# Designing a minibinder for a myelin-associated glycoprotein-like protein

The target is a myelin-associated glycoprotein-like protein from Pseudocrenilabrinae, a group of cichlid fishes. The sequence used may represent a single domain.

Target sequence: MSFVTVQSVNIMTGIMLLSLLFIPKPSTACPEYSDLFITAPTEMEALSGSCLQIPCSFSAAGPVKFDIRRAVFGVWIKNHSNVNKFPNNEISNSSGTVNIYPMKITGNLKEKNCTTLFSNLTTTYTNTYYFRIMNWPFRATAACDPLKIKIK

The binder is an 89-residue miniprotein that presents a β-sheet to the target.

Starting binder sequence: MSIIKKVAKLGGKKLEKILKEVGIDESKLKIIRSNPEDITILLKYKREKGVYYIKYQDNIVMVFDKNGKLLYDSDNNSIEKLKKILNKE

The predicted pose of the binder on its target:
Amino acid sequence: MSFVTVQSVNIMTGIMLLSLLFIPKPSTACPEYSDLFITAPTEMEALSGSCLQIPCSFSAAGPVKFDIRRAVFGVWIKNHSNVNKFPNNEISNSSGTVNIYPMKITGNLKEKNCTTLFSNLTTTYTNTYYFRIMNWPFRATAACDPLKIKIK
Amino acid sequence: MSIIKKVAKLGGKKLEKILKEVGIDESKLKIIRSNPEDITILLKYKREKGVYYIKYQDNIVMVFDKNGKLLYDSDNNSIEKLKKILNKE
Repeated sequence: MSFVTVQSVNIMTGIMLLSLLFIPKPSTACPEYSDLFITAPTEMEALSGSCLQIPCSFSAAGPVKFDIRRAVFGVWIKNHSNVNKFPNNEISNSSGTVNIYPMKITGNLKEKNCTTLFSNLTTTYTNTYYFRIMNWPFRATAACDPLKIKIK
Repeated sequence: MSIIKKVAKLGGKKLEKILKEVGIDESKLKIIRSNPEDITILLKYKREKGVYYIKYQDNIVMVFDKNGKLLYDSDNNSIEKLKKILNKE
């Protein structure tokens, strides 16, 4: 009978015990709370000189309610989700007052559709992006749902 | 650590100042959620016949009733309005 088989069983048992003893603390994958979440690809790639359609929907949470009877604006944020600390990271909004990057929300925000067309791509648009809703008094950034876009 | 000190540690200095100035009863406050990367803090304030949500976000303090109705906003209302809302019990 295989001597290697007996050693393999013992090694597996030791690995199980070591794994239990050395289980690292769970890392925090996301901040403790968010009032907005998106469903979109987590990573996307596209070619320079082309366009990218970003399928996107969102859901709202928390005691302040999203309400379609009020004006609804969508915002795209690059790099870091904290627009108060980094206000220049807001690169496009659906109101049209910011249009630094050619990201146009084509989805109906009142139907919770944030589908976006990102046009005229250049490699300088390679970044992480965050989505934000402004529906006063509801306002939230989906900081738990980064979208990484690589332009080749 | 007291709730007000914890709020300050989470980056909510303006919220800390407002809570102290109102004279909030910390024994009735609870931190429900916080996000230190966005400096977003949600508090529940439970009084005898009233539940209020106090949300700090974008350097604005907002207060809502239990149904989500906006009662106070630090950019457009005086602190005296907040004192009246939270201390009328």

The site consists mostly of target loops. Y33, P63, V64, W136 and P137 offer nonpolar surface, D35 carries a negative charge, and N82 and N84 form a polar edge near the strand residues R132 and R139.

All structures and binding outcomes here are predictions from modeled interfaces, not measurements. Each design is compared with the parent sequence, meaning the best one found up to that point. Swap positions always refer to the binder.

## The binder's sheet

The first design combines I to V at position 41 with F to R at position 64, and is predicted to bind far worse. In the parent sequence, binder I41 only grazes target Y33, while binder F64 rests against target V64 and P137. The variant has no reliable docked structure. Putting a charge on that nonpolar patch is a plausible cause, but the two swaps cannot be separated.

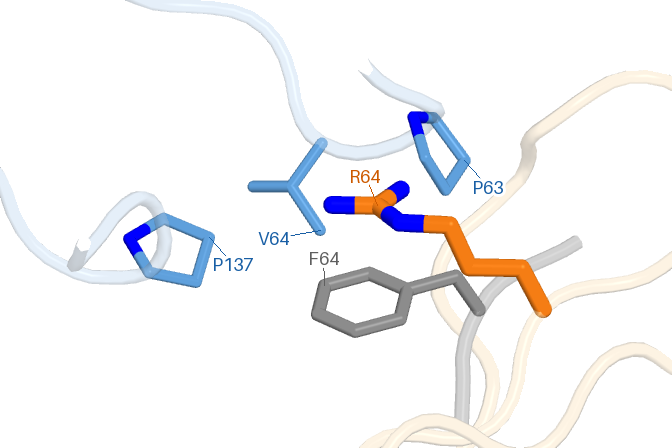
F to R at position 64 near target P63, V64 and P137, with the old side chain gray, the new one orange and target residues blue. Each close-up shows one of several predicted models, with close polar atoms joined by dashes; the text counts only contacts that most of the models share.

Swapping T to R at position 40 gives a design that is far inferior by the score. Binder T40, on the second strand, lies against target Y33, and with arginine the model finds no convincing placement. A long, charged side chain may be hard to accommodate beside that ring.

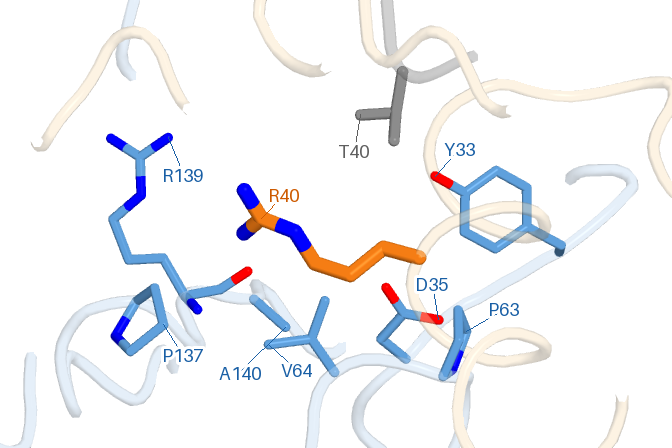
T to R at position 40, overlaid on the parent's pose, with target Y33, D35, P63 and nearby residues.

With I to V at position 60, predicted binding is about the same. Either side chain on this fourth strand only brushes target R139, so removing a methyl group probably costs little. Binder Q57 gains packing and a backbone hydrogen bond with R139, without a clear benefit, and the parent sequence stays.

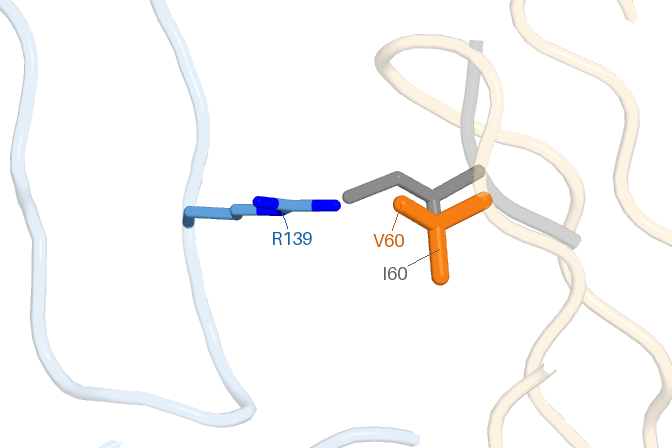
I to V at position 60, beside target R139.

The next design pairs V to I at position 61 with K to E at position 81, and also scores about level. Neither binder position, one on the fourth strand and one on the third helix, touches the target consistently before or after. Elsewhere, binder R33 picks up packing with target E32 while binder L42 loses it with target Y33.

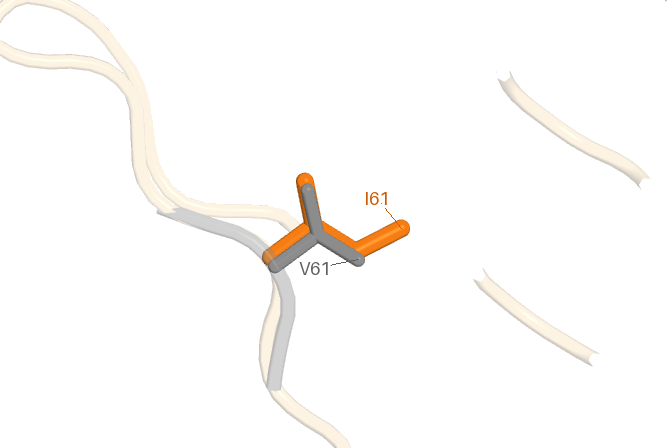
V to I at position 61, with no target residue close enough to be drawn.

## The surface around target Y33 and P63

N to Y at position 35 is predicted to bind worse. Binder N35, on the first strand, sits against target P31, whereas the tyrosine variant cannot be placed with confidence. The larger ring may crowd this target loop.

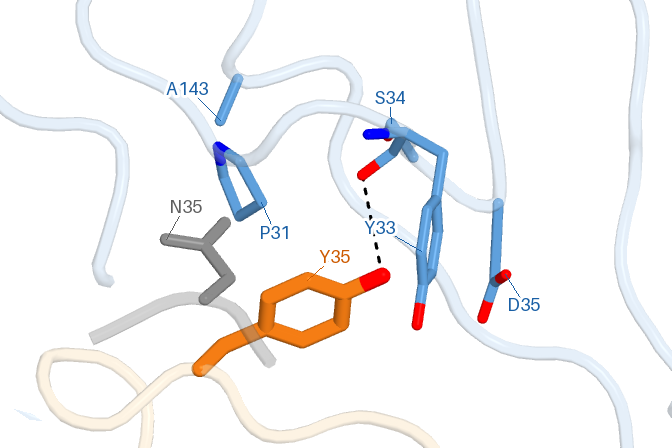
N to Y at position 35, near target P31, Y33, S34, D35 and A143.

One residue earlier, S to I at position 34 leaves the score essentially unchanged. The binder's serine skims target E32 and Y33, and isoleucine skims only Y33. The added nonpolar surface apparently finds little to cover, and the swap is not kept.

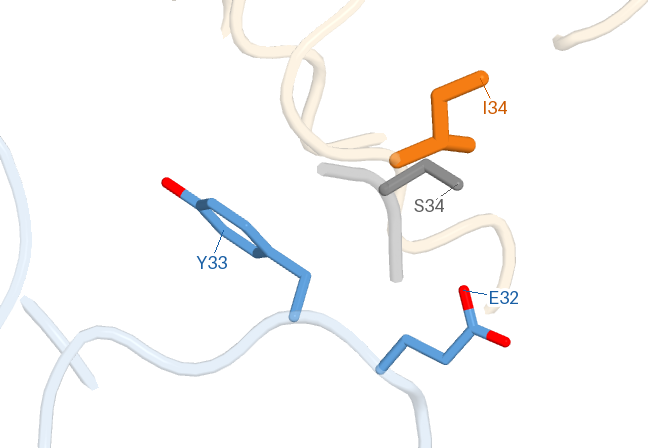
S to I at position 34, beside target E32 and Y33.

A design with T to E at position 40 is predicted to bind far worse. As with arginine, threonine's contact with target Y33 gives way to an uncertain pose. Since both charges fare badly, the position probably needs a compact, neutral residue. Threonine's branched side chain also suits a β-strand.

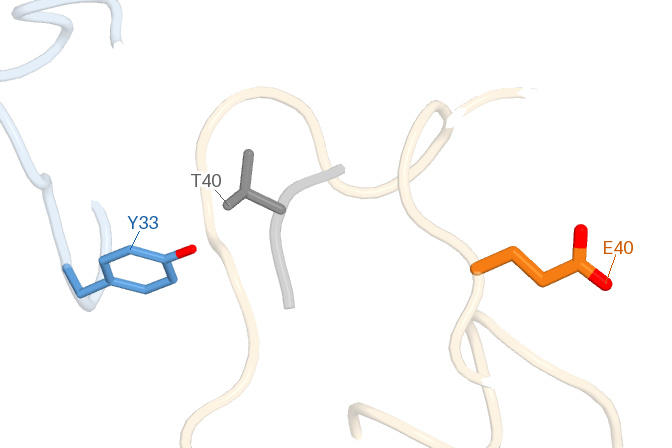
T to E at position 40, overlaid on the parent's pose, beside target Y33.

Y to W at position 53 is superior by the score, and this design becomes the parent sequence. Both aromatic residues, on the binder's third strand, lie against target P63. Proline stacks well on aromatic rings, and the broader indole may cover it more fully. Binder Q57 also gains packing and a backbone hydrogen bond with target R139, but the same gains brought no clear advantage with valine at position 60.

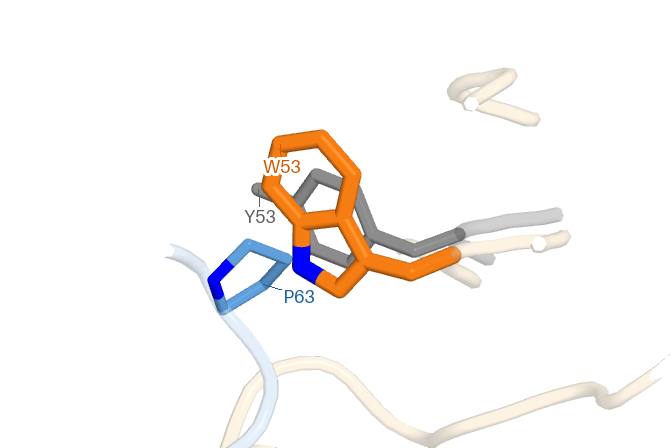
Y to W at position 53, against target P63.

## The first strand and the loop facing target N82

R to K at position 33 together with D to Q at position 38 is predicted to bind better, and both swaps are carried forward. Binder R33 forms a salt bridge with target D35, whereas K33 leans on target Y33. In the binder loop, D38 hardly reaches target N82 and N84, but Q38 hydrogen-bonds to target S81 and packs against N82. A longer, neutral amide plausibly suits this polar edge, although neither swap is tested alone.

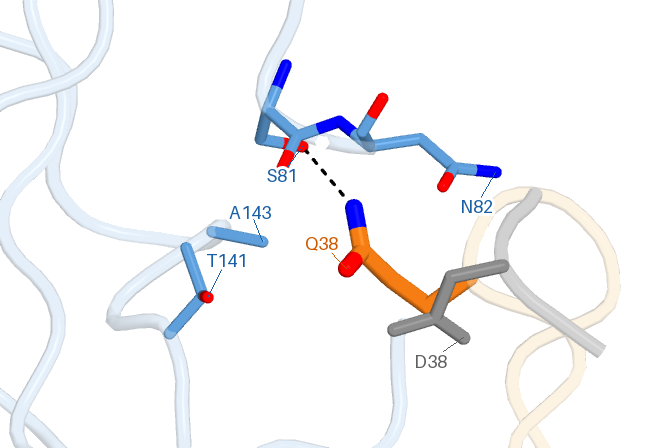
D to Q at position 38, near target S81, N82, T141 and A143.

Against this new parent sequence, Q to R at position 38 is far inferior by the score. Arginine keeps the packing with target N82 but loses the hydrogen bond to target S81. That loss may contribute, as may bringing a positive charge near target R132.

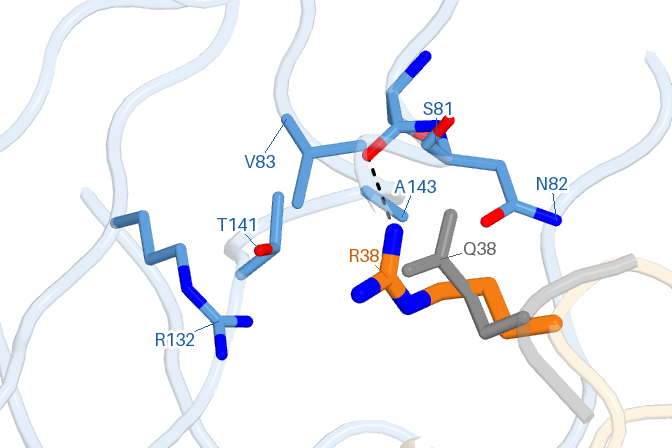
Q to R at position 38, with target S81, N82, R132 and nearby residues.

Combining S to P at position 34 with Q to D at position 38 gives worse predicted binding. Proline loses serine's slight contact with target Y33, and aspartate merely grazes target S81, N82 and T141, without glutamine's hydrogen bond. The binder also shifts. Its K33 bridges to target D35 and its N35 moves from target E32 to P31, while its T40 and L42 come away from target Y33. Either swap could be responsible.

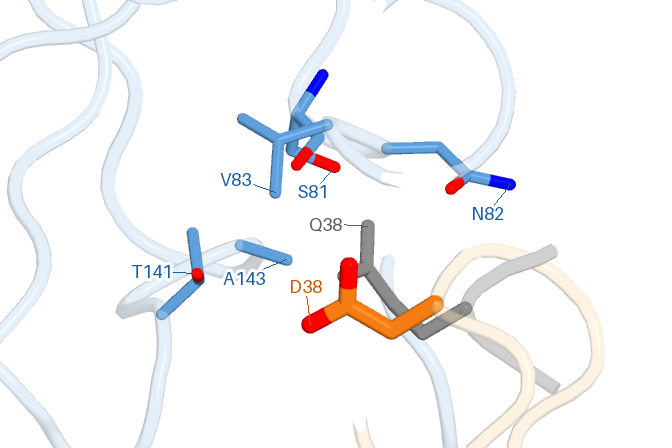
Q to D at position 38, with target S81, N82, T141 and nearby residues.

On its own, S to P at position 34 is also inferior by the score. The light touch on target Y33 disappears, and binder Q38 stops packing against target N82. Because isoleucine is tolerated here, the likely trouble is the backbone: proline lacks an amide hydrogen and can distort a strand. This swap could therefore explain the preceding result without any cost from aspartate.

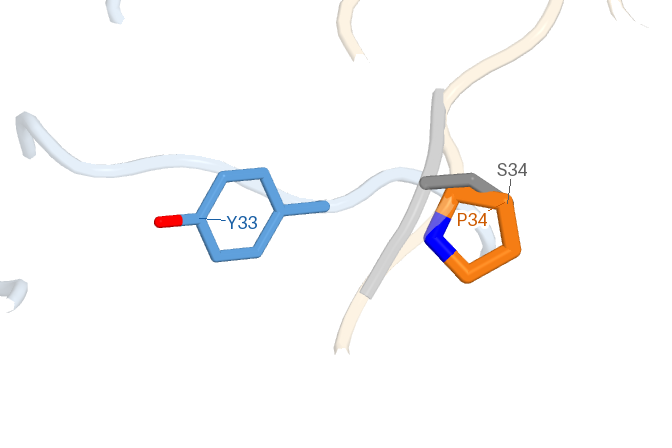
S to P at position 34, beside target Y33.

The design carrying N to R at position 35 and F to Q at position 64 is predicted to bind far worse. In the current parent sequence, binder N35 nestles against target E32 and Y33 and hydrogen-bonds to the Y33 backbone, while binder F64 covers target V64 and P137. The variant yields no dependable complex. Both positions have featured in earlier setbacks, so either or both may matter.

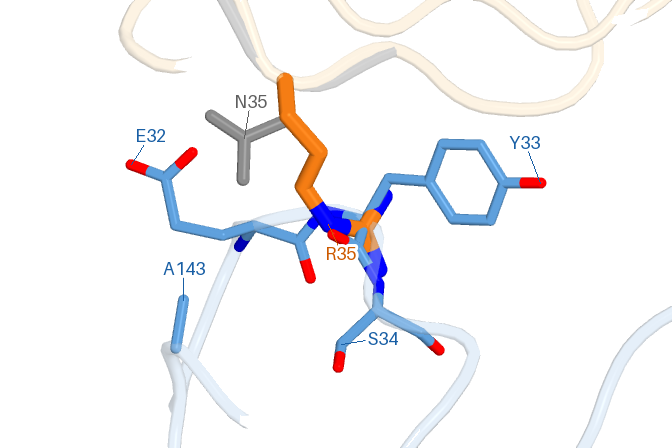
N to R at position 35, overlaid on the parent's pose, near target E32, Y33, S34 and A143.

E to Q at position 37 is far inferior by the score, despite the similar shapes of the two side chains. This binder loop residue keeps its backbone hydrogen bond to target N82, so the contacts do not explain the result. The negative charge may matter at longer range or help shape the loop.

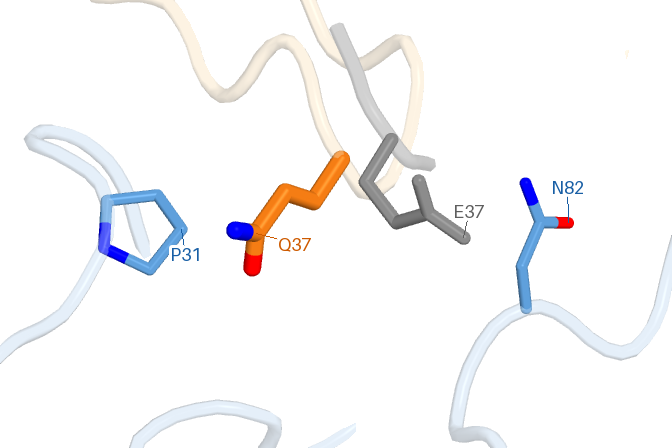
E to Q at position 37, near target P31 and N82.

## The turn facing target R139, and the neighboring sheet

D to E at position 58 is predicted to bind better and enters the parent sequence. Both acids in this binder loop form salt bridges with target R132 and R139 and pack against target N84 and R139. Glutamate gives up a hydrogen bond to N84, while neighboring binder Q57 gains one to R139. The extra methylene may let the charge reach the arginines in a more comfortable geometry.

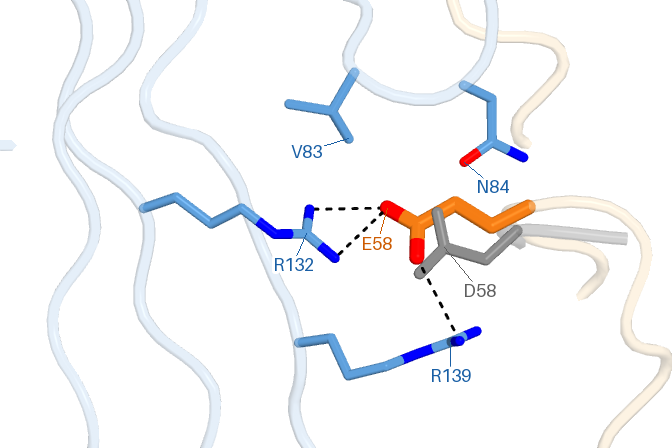
D to E at position 58, near target V83, N84, R132 and R139.

Next door, Q to F at position 57 is inferior by the score. Binder Q57 hydrogen-bonds to target R139 through both its backbone and its side chain. Phenylalanine keeps the backbone bond and packs against target R139 and A140, but its ring cannot replace the amide's bonds. Binder K55 gains a bond to the R139 backbone, binder E58 loses its packing on R139, and binder Q38 trades packing on target N82 for S81 and A143. The new contacts apparently do not repay the losses.

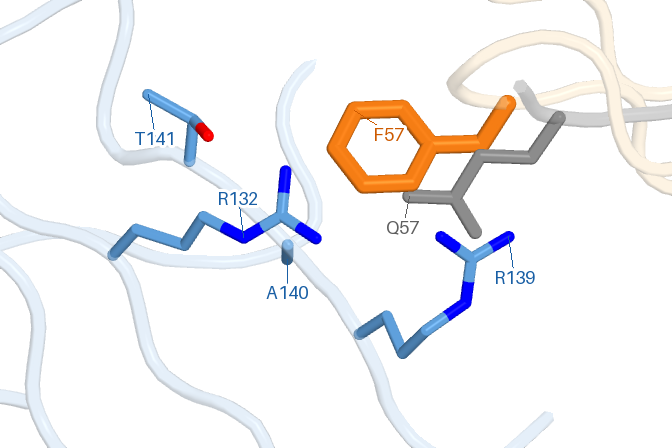
Q to F at position 57, near target R132, R139, A140 and T141.

With I to L at position 32 and W to Y at position 53, the design is predicted to bind far worse. Binder position 32 makes no lasting target contact with either residue, and tyrosine still lies on target P63. However, binder E37 and Q38 lose their hold on target S81 and N82, while binder K33 gains a salt bridge to target D35. The result agrees with the earlier preference for tryptophan, though leucine may also disturb the first strand.

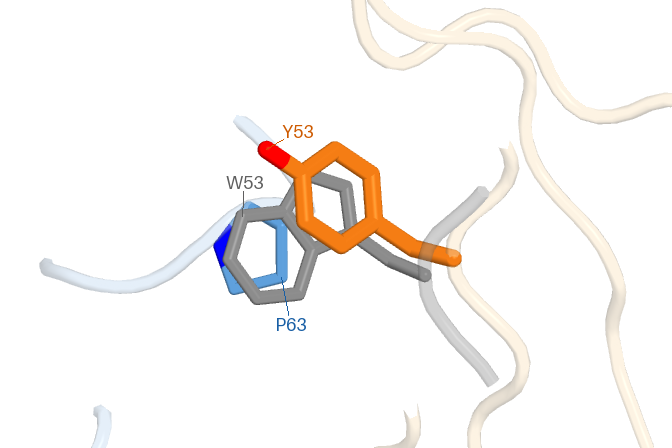
W to Y at position 53, against target P63.

## What the target asks of a binder

The best design overall carries four swaps: R to K at position 33, D to Q at position 38, Y to W at position 53 and D to E at position 58. It is predicted to bind far better than the starting sequence, and its interface is modeled with confidence.

Final binder sequence: MSIIKKVAKLGGKKLEKILKEVGIDESKLKIIKSNPEQITILLKYKREKGVYWIKYQENIVMVFDKNGKLLYDSDNNSIEKLKKILNKE

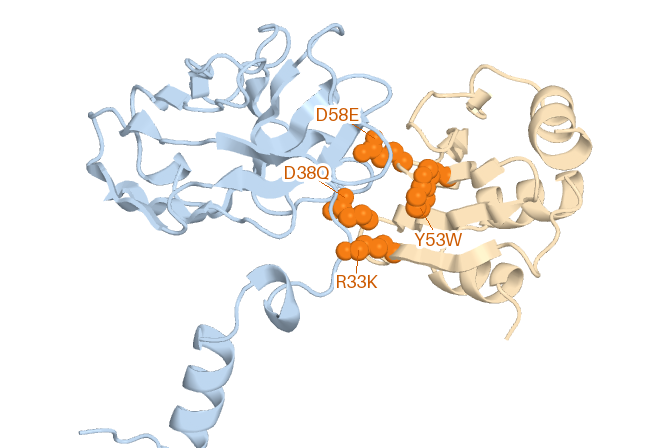
The final complex, with the target pale blue, the binder pale orange and the side chains that differ from the start as orange spheres.

The predictions favor close-fitting coverage of the target's nonpolar surface. Binder K33, T40 and L42 surround target Y33, with compact threonine preferred to either charged replacement, and a large aromatic at binder position 53 covers target P63. Binder F64 lies on target V64 and P137, and binder I60, M62 and L70 cover target W136. These hydrophobic residues look worth keeping, although F64 is only changed in paired swaps and M62 and L70 are untested.

At the polar edges, the predictions favor amides that can hydrogen-bond: binder N35 to target E32 and the Y33 backbone, binder Q38 to target S81, and binder Q57 to target R139. They also favor glutamate at binder position 58, facing target R132 and R139, and at position 37, where the reason is unclear. Binder K55 supplies the salt bridge to target D35.

The changes they disfavor in the binder are proline at position 34, a bulky ring at 35 or 57, loss of the charge at 37, arginine at 38, and a long, charged side chain at 40.